A phenylalanine on one helix, with a glycine, an arginine and a valine close by, marked the site examined on this target, an ArsR/SmtB family metalloregulator transcription factor from Gordonibacter sp. The binder was a 112-residue nanobody, numbered sequentially along its chain. All structures and binding effects, however plausible, were computed predictions and not measurements.

Target sequence: MTRLRNEGMIFRASVMQKALGEPQRMRIMKILGSSGKHTHNVSDIAKLLDISQAATTKHLRILHDAGFVTRERVDSNIFYSVDQAGLREYRQVLDCGFKAQTTPCANHYHCETCPQNSTCNTNFQWDY

Starting nanobody sequence: EVQLVESGGGLVQAGGSLRLSCVASGITLDNGLMAWYRQPPGNERDWVATIWHRVTDYADSVKGRFTVSRDNAKNTLYLQMNSLEPEDTATYYCWDDKNNIWGQGTLVTVSS

Backbone model:
Amino acid sequence: MTRLRNEGMIFRASVMQKALGEPQRMRIMKILGSSGKHTHNVSDIAKLLDISQAATTKHLRILHDAGFVTRERVDSNIFYSVDQAGLREYRQVLDCGFKAQTTPCANHYHCETCPQNSTCNTNFQWDY
Amino acid sequence: EVQLVESGGGLVQAGGSLRLSCVASGITLDNGLMAWYRQPPGNERDWVATIWHRVTDYADSVKGRFTVSRDNAKNTLYLQMNSLEPEDTATYYCWDDKNNIWGQGTLVTVSS
Repeated sequence: MTRLRNEGMIFRASVMQKALGEPQRMRIMKILGSSGKHTHNVSDIAKLLDISQAATTKHLRILHDAGFVTRERVDSNIFYSVDQAGLREYRQVLDCGFKAQTTPCANHYHCETCPQNSTCNTNFQWDY
Repeated sequence: EVQLVESGGGLVQAGGSLRLSCVASGITLDNGLMAWYRQPPGNERDWVATIWHRVTDYADSVKGRFTVSRDNAKNTLYLQMNSLEPEDTATYYCWDDKNNIWGQGTLVTVSS
């Protein structure tokens, strides 16, 4: 089985895209992206989406686990907001993925034996 | 200097448990992608488990028996290995995706 050099990017890209591949989760991101800190708890978001608090909690957990939202406890309340570092990572992953598509592989995806391994577009050093 | 150092390996009887640790130095562990691999004697290095943010994934052969976790305050990645089988005998390595670095490995031997 071929192990691609950018397997870490493939995993992260897959997880992040699945997390955003649900309309209700995109609506949550829009609500949180237009709001300040300590504005929205689960109850607020559930009302805005017109769905149950249980369903909202499941959506928020998926977003939180994938790094798109942060949770902060203030007294007895838990507030959610967009994780800007998570959004930056998502844009970097998309950029890297599409850049790789425009460069044909000369080694049939056998990255372990590739003479271009160190210079190939990989998931190394994505700091901007 | 960036290093990953594994520990916690040893000899254990089948059905037993071990907890492996991978301590990072020269970098701060965050929510980045890290993984455990293992190399059975005379064989290729096989993927075991991955963690990224709070998302984990496991090879089918270890699902339900192994748990990957990390403690960013201790700068340490863990692999809890339960219900060990002789087929789990291998040198276990941790790997950091961002820096593409490996630890030196820790040997786990499971006897029947």

In the starting model, the binder's CDR2 lay across that helix and reached the target's His64 to Gly67 and Glu89. Leu33 of CDR1 rested on the target's Gly8, Phe11 and Arg12, and Asp97 of CDR3 formed a salt bridge with Arg12. Each round changed the binder and compared the variant with the parent, the best design up to that point.

In round 1, W52D was a large loss for predicted binding. The binder's Trp52, in CDR2, had packed against the target's Phe11, Arg12, Val15, Met16, Ala66 and Glu89, and had hydrogen bonded to Glu89. With aspartate, no reliable binding pose emerged. A small, charged side chain was probably a poor match for this largely hydrophobic patch, and tryptophan was kept.

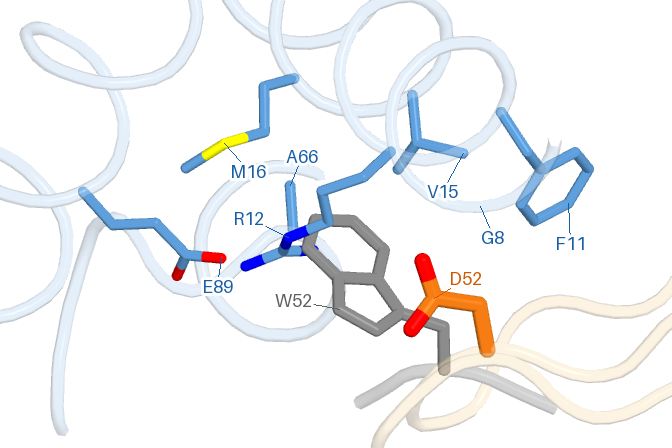
W52D near the target's Phe11, Arg12, Val15, Met16 and Glu89, with the old side chain in gray, the new one in orange and target residues in blue. Throughout, dashed lines are the polar contacts of just the one model drawn; the text counts only contacts that most of the models share.

Relative to the parent, H53T in round 2 weakened the predicted interaction. The binder's His53, also in CDR2, had lain against the target's Ala66 and Gly67 and hydrogen bonded to Glu89. Threonine bonded to the backbone of the target's Asp65 instead, the pose shifted, and the binder's Trp52 also lost contact with Glu89. The shorter side chain apparently could not hold the loop there, so histidine stayed.

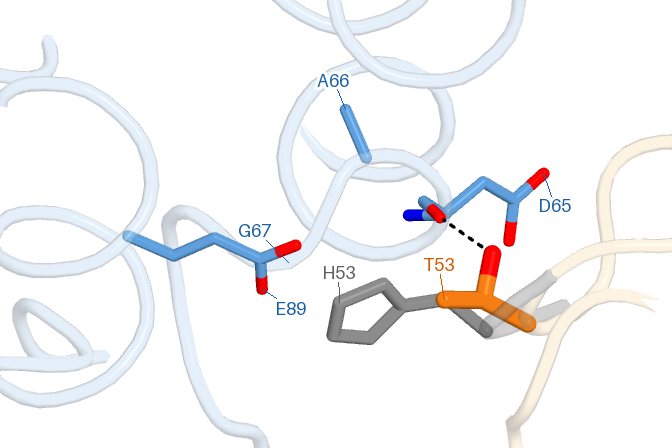
H53T with the target's Asp65, Ala66, Gly67 and Glu89.

What W52Q produced in round 3 was much weaker predicted binding, and it was discarded. As with aspartate, the binder could not be placed with confidence. Glutamine is neutral and can donate a hydrogen bond, so the missing aromatic surface seemed a better explanation for both results than charge alone.

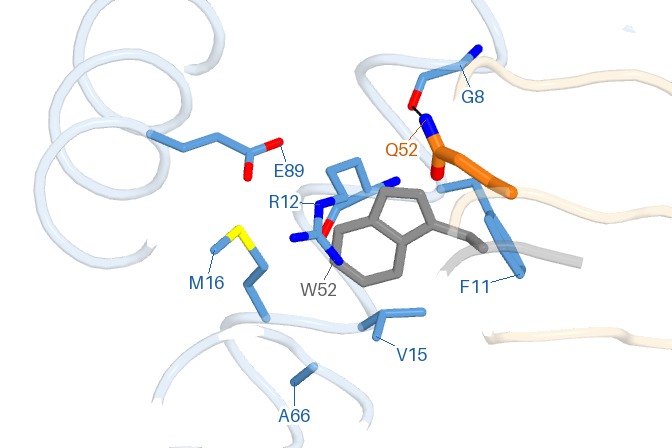
W52Q with the target's Phe11, Arg12, Val15, Met16 and Glu89.

For the round 4 variant, H53Y with K98S, the computed strength of binding shrank. Tyr53 touched only the target's Gly67, and neither it nor the binder's Trp52 hydrogen bonded to Glu89. Position 98, in CDR3, had no lasting contact as lysine or serine. This pointed toward position 53, although the changes were not separated, and neither was kept.

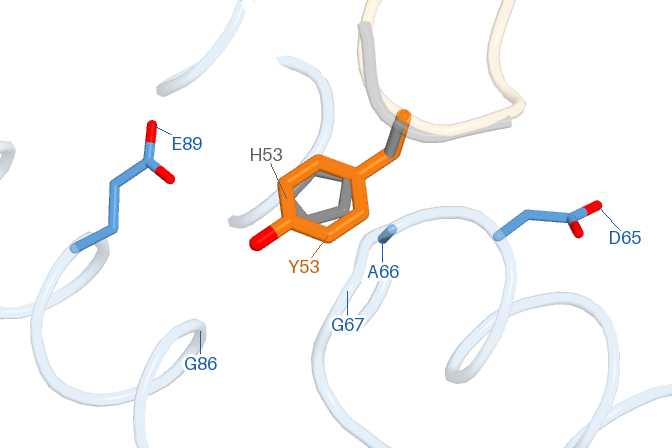
H53Y with the target's Ala66, Gly67 and Glu89.

The R54Q variant of round 5 was predicted to bind the target less well. The binder's Arg54, in CDR2, had hydrogen bonded to the side chain and backbone of the target's His64, and had held Asp65 through a salt bridge and a bond between backbones. Glutamine merely rested against Asp65, and the binder's Glu44 came near the like-charged Glu112 of the target. Arginine probably suited this acidic edge better and was retained.

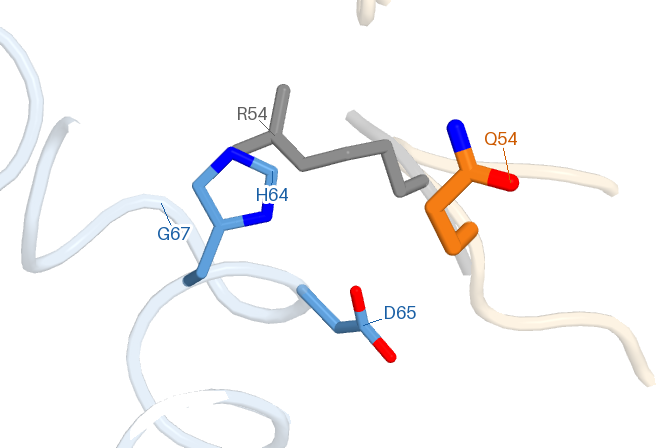
R54Q with the target's His64, Asp65 and Gly67.

Upon R54D in round 6, the complex was predicted to form less readily. Aspartate made none of the arginine's bonds and placed a negative charge beside the target's Asp65, where repulsion was likely. The binder's Trp52 also lost its hydrogen bond to the target's Glu89. The starting design remained the parent.

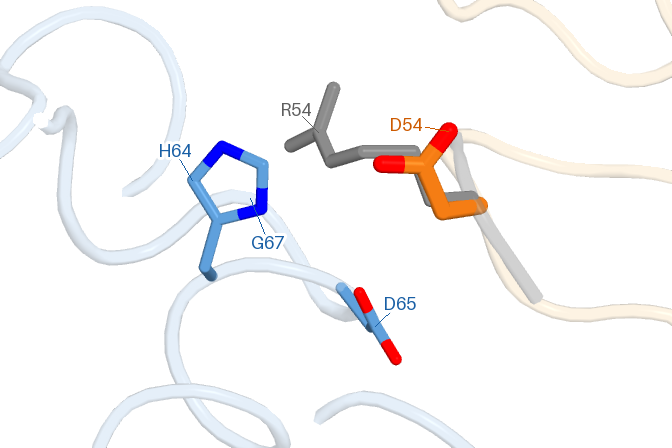
R54D with the target's His64, Asp65 and Gly67.

In round 7, N100V was a gain for predicted binding. The binder's Asn100, in CDR3, had only grazed the target's Arg5, whereas valine packed against both Met1 and Arg5. The binder's Asp97 also gained a salt bridge with Arg5. Either the new packing or an adjustment of the loop on losing asparagine could have contributed. This variant became the parent.

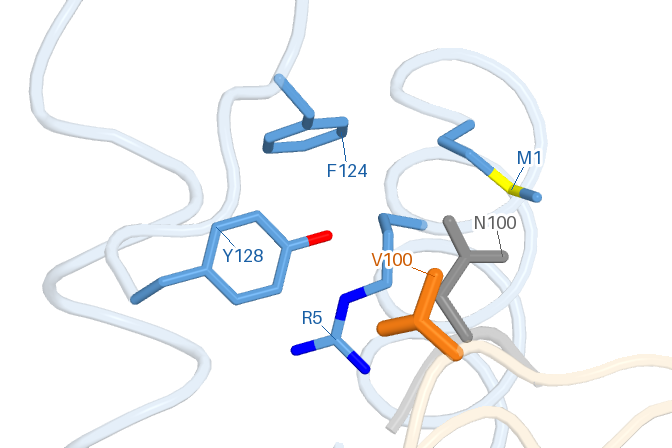
N100V with the target's Met1 and Arg5.

Against this parent, D97Y in round 8 made the modelled interaction weaker. The binder's Asp97 had engaged the target's Arg5 through a salt bridge and a backbone hydrogen bond. Tyrosine traded these for packing on the target's Leu4 and Gly8, which apparently did not make up for the lost charge pair. Aspartate was kept.

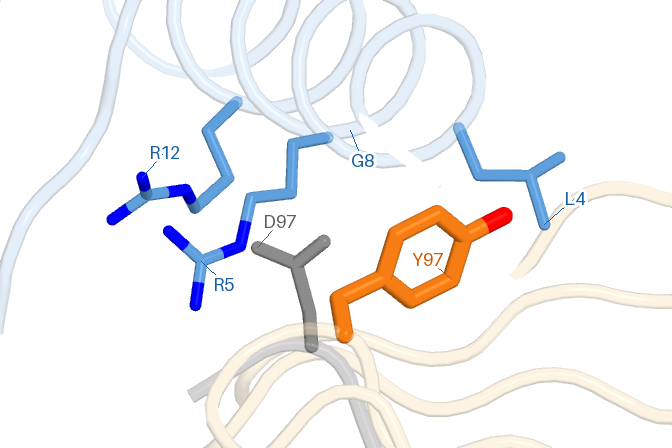
D97Y with the target's Leu4, Arg5, Gly8 and Arg12.

W52F, in round 9, produced tighter predicted binding and was carried forward. Phenylalanine kept the packing on the target's Phe11, Arg12, Val15, Met16 and Glu89 but could not hydrogen bond to Glu89. The binder's Arg54 also lost its hydrogen bonds to the target's His64 and its salt bridge with Asp65, so those bonds were dispensable here. The contacts did not explain the gain, though the smaller ring may have fitted more comfortably.

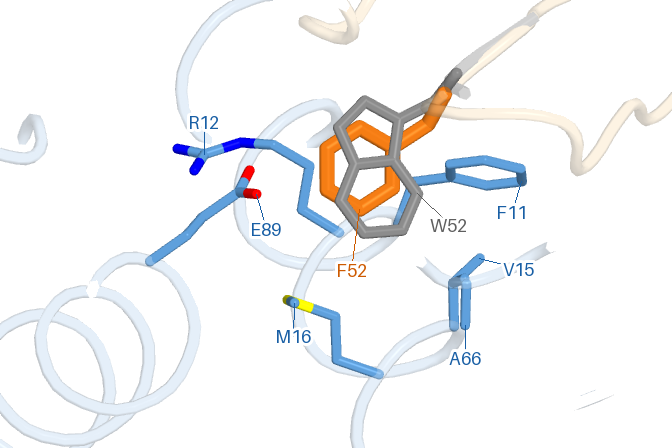
W52F with the target's Phe11, Arg12, Val15, Met16 and Glu89.

For the L33W variant of round 10, predicted binding strength fell. Tryptophan kept the leucine's contacts with the target's Gly8, Phe11 and Arg12 and extended to Leu4 and Glu7, while the binder's Asp97 gained packing on Arg5. The wider contact did not account for the loss, which might have reflected crowding against the helix. Leucine stayed.

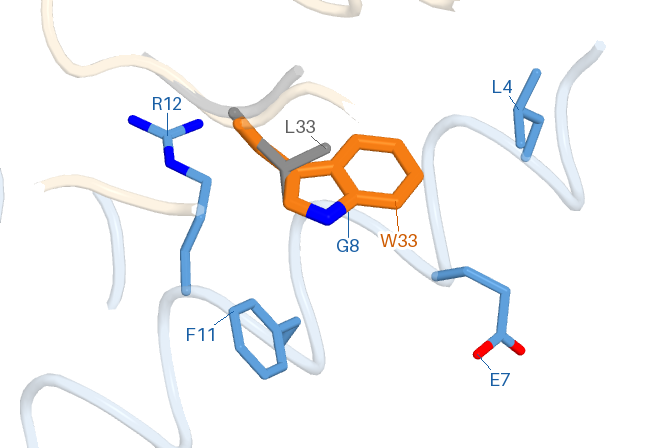
L33W with the target's Leu4, Glu7, Gly8, Phe11 and Arg12.

The V100G variant of round 11 was predicted to bind about as well as the parent, which was retained. Glycine made only glancing contact with the target's Met1 and Arg5. Since the valine's packing could be removed at no evident cost, the gain in round 7 may have owed more to the departure of asparagine.

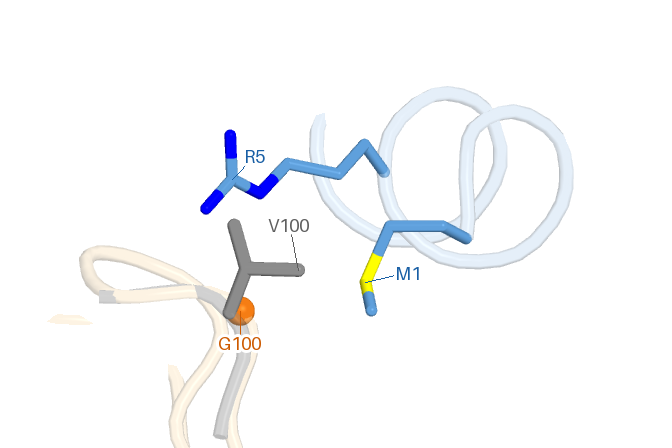
V100G with the target's Met1 and Arg5.

Upon T50Y and K98N in round 12, the modelled complex formed more readily. Tyr50, in CDR2, kept the threonine's packing on the target's Phe11 and added a hydrogen bond to the backbone of Gly8, which glycine leaves accessible. Asn98 hydrogen bonded to the target's Arg12, where lysine had made no stable contact, and the binder's Asp97 regained a salt bridge with Arg12. Removing a positive charge near that arginine may have helped, but neither change could be credited alone. Both entered the parent.

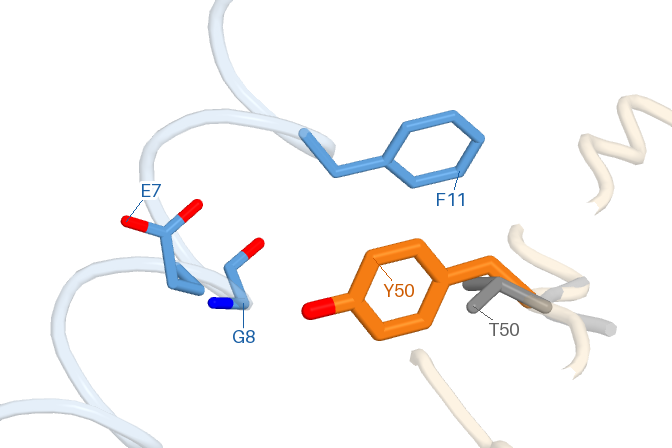
T50Y with the target's Glu7, Gly8 and Phe11.

In round 13, F52V was a large loss for computed binding. Valine still touched the target's Phe11, Arg12 and Val15 but no longer reached Met16 or Glu89. Taken with the other variants at position 52, this suggested that a nonpolar side chain was not enough and that the patch needed the reach of an aromatic ring. Phenylalanine was kept.

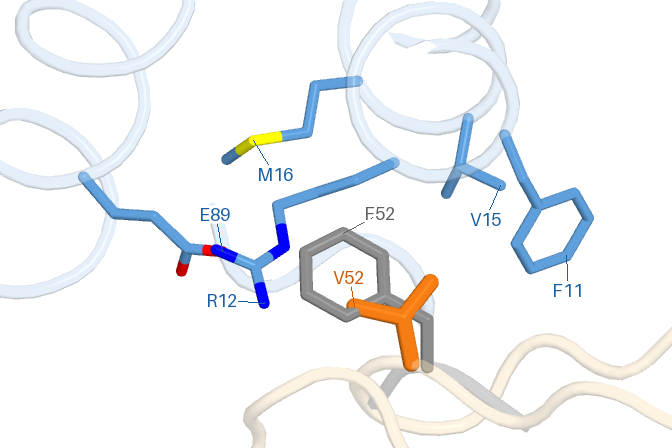
F52V with the target's Phe11, Arg12, Val15, Met16 and Glu89.

Relative to the parent, Y50F with T56V in round 14 weakened the predicted interaction. Phe50 lay on the target's Glu7, Gly8 and Phe11 but lacked the hydroxyl to bond with the Gly8 backbone. Position 56, in CDR2, only brushed Phe11 as either residue. The lost hydrogen bond was the likelier cause, although it was not isolated, and both changes were dropped.

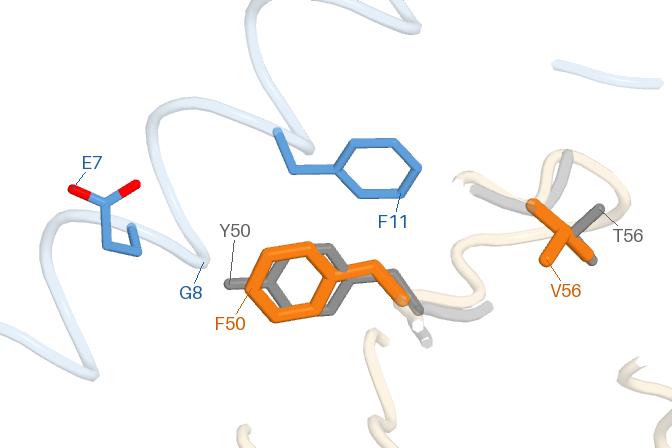
Y50F and T56V with the target's Glu7, Gly8 and Phe11.

What Y50T and H53Y produced together in round 15 was weaker predicted binding. Thr50 still met the target's Phe11, and Tyr53 still met Ala66 and Gly67, but the hydrogen bonds to the Gly8 backbone and to Glu89 were gone. Either loss could have mattered, and the parent stood.

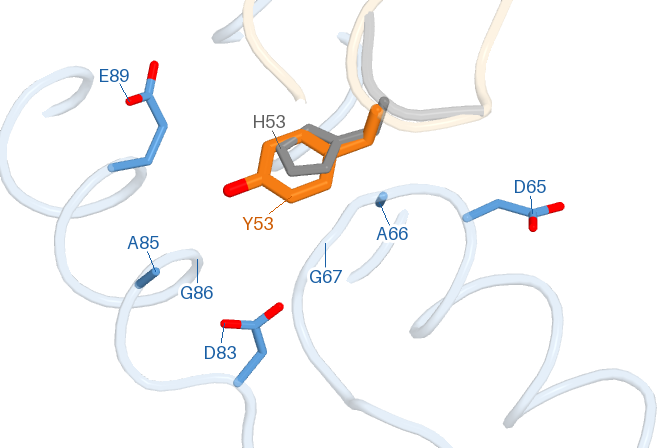
H53Y with the target's Ala66, Gly67 and Glu89.

For the H53R variant of round 16, the expected strength of binding declined. Despite its positive charge, arginine formed no salt bridge with the target's Glu89 and touched only Ala66. The binder's Asn98 also lost its bond to the target's Arg12. Every replacement for His53 had given up the Glu89 hydrogen bond, suggesting that histidine had the geometry for it, and it was retained.

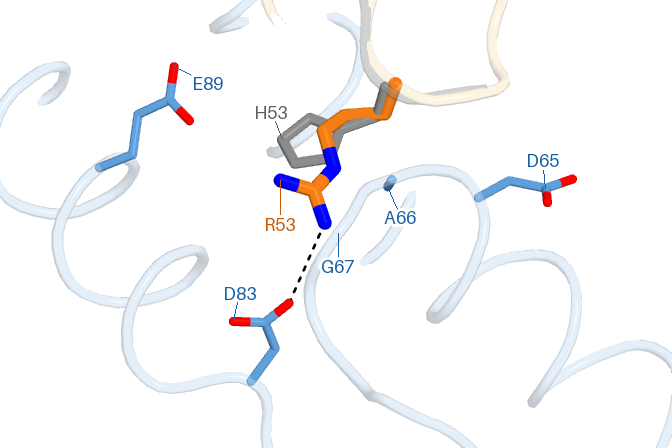
H53R with the target's Asp65, Ala66, Gly67 and Glu89.

The D97E variant of round 17 was predicted to bind less well and was set aside. The binder's Asp97 had by then paired with both Arg5 and Arg12 of the target. Glutamate kept the Arg12 salt bridge and touched Gly8 but lost the bonds to Arg5, and the binder's Asn98 no longer bonded to Arg12. The charge was unchanged, so the extra length probably upset the arrangement.

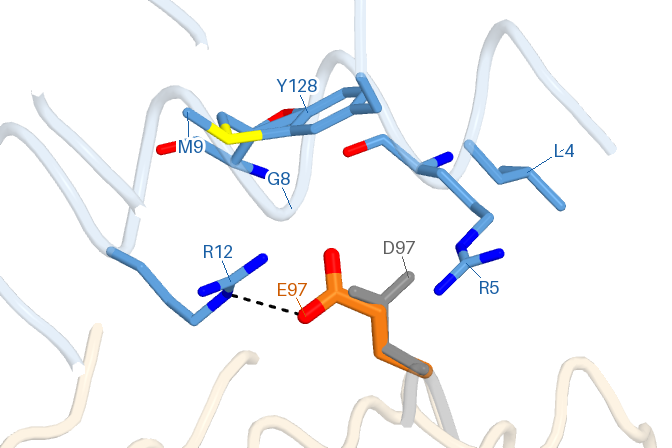
D97E with the target's Arg5, Gly8 and Arg12.

Upon Y50E and D97S in round 18, the complex was predicted to form far less readily, and no dependable pose was found. The pair replaced the binder's ring on the target's Phe11 with a charge and removed the carboxylate that had bridged Arg5 and Arg12. Their separate contributions were unknown, and neither was kept.

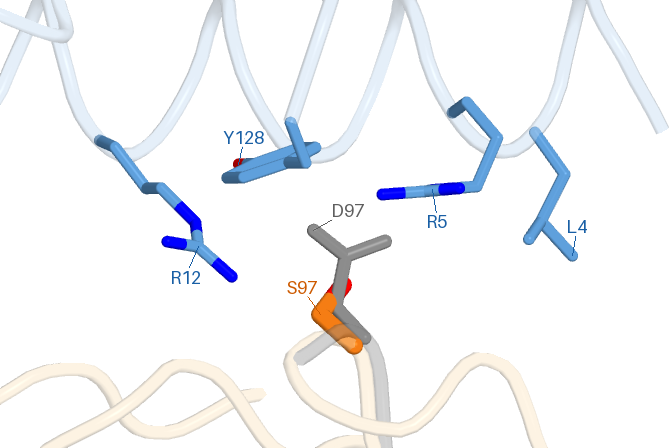
D97S laid onto the parent's pose, with the target's Leu4, Arg5 and Arg12.

In round 19, D57Y was a large loss for predicted binding and was not adopted. Position 57, in the binder's CDR2, packed against the target's Phe11 as both aspartate and tyrosine, so the contacts left the result unexplained. The larger ring may have crowded its neighbors around Phe11.

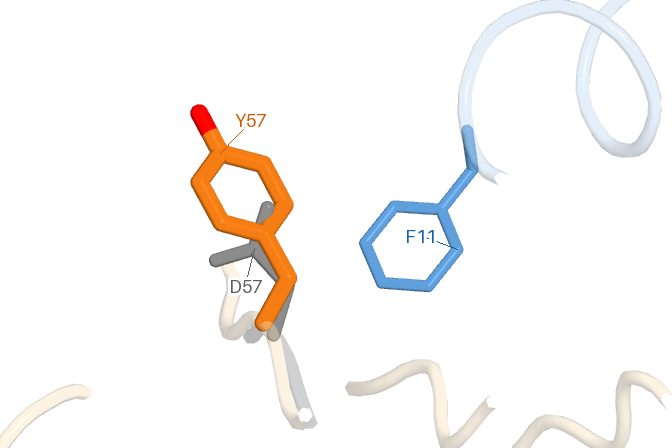
D57Y with the target's Phe11.

The best design overall was the parent formed in round 12, carrying T50Y, W52F, K98N and N100V. It was predicted to bind far better than the starting design, with a confidently modelled interface in which the binder's Tyr37, Trp95 and Trp102 also packed against the target's Leu4.

Final nanobody sequence: EVQLVESGGGLVQAGGSLRLSCVASGITLDNGLMAWYRQPPGNERDWVAYIFHRVTDYADSVKGRFTVSRDNAKNTLYLQMNSLEPEDTATYYCWDDNNVIWGQGTLVTVSS

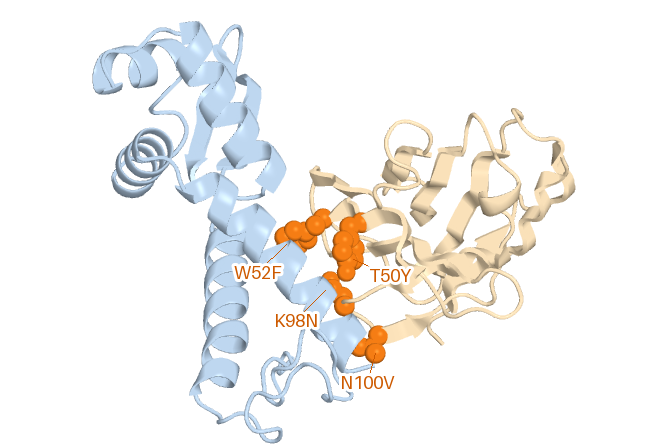
The final complex, with the target in pale blue, the binder in pale orange and the side chains that differed from the start as orange spheres.

The predictions favored a binder that covered the target's Phe11, Val15 and Met16 with an aromatic ring at position 52, preferably phenylalanine, and secured that patch with polar contacts around it. These came from histidine at 53 for the target's Glu89, arginine at 54 beside Asp65, and aspartate at 97 between Arg5 and Arg12. Tyrosine at 50 and asparagine at 98, bonding to the target's Gly8 backbone and Arg12 respectively, were favored as a pair. Position 100 accepted valine or glycine. The models disfavored small or polar residues at 52, an acid or glutamine at 54, a longer or uncharged residue at 97, and bulky rings at 33 and 57, even when contacts were preserved or extended.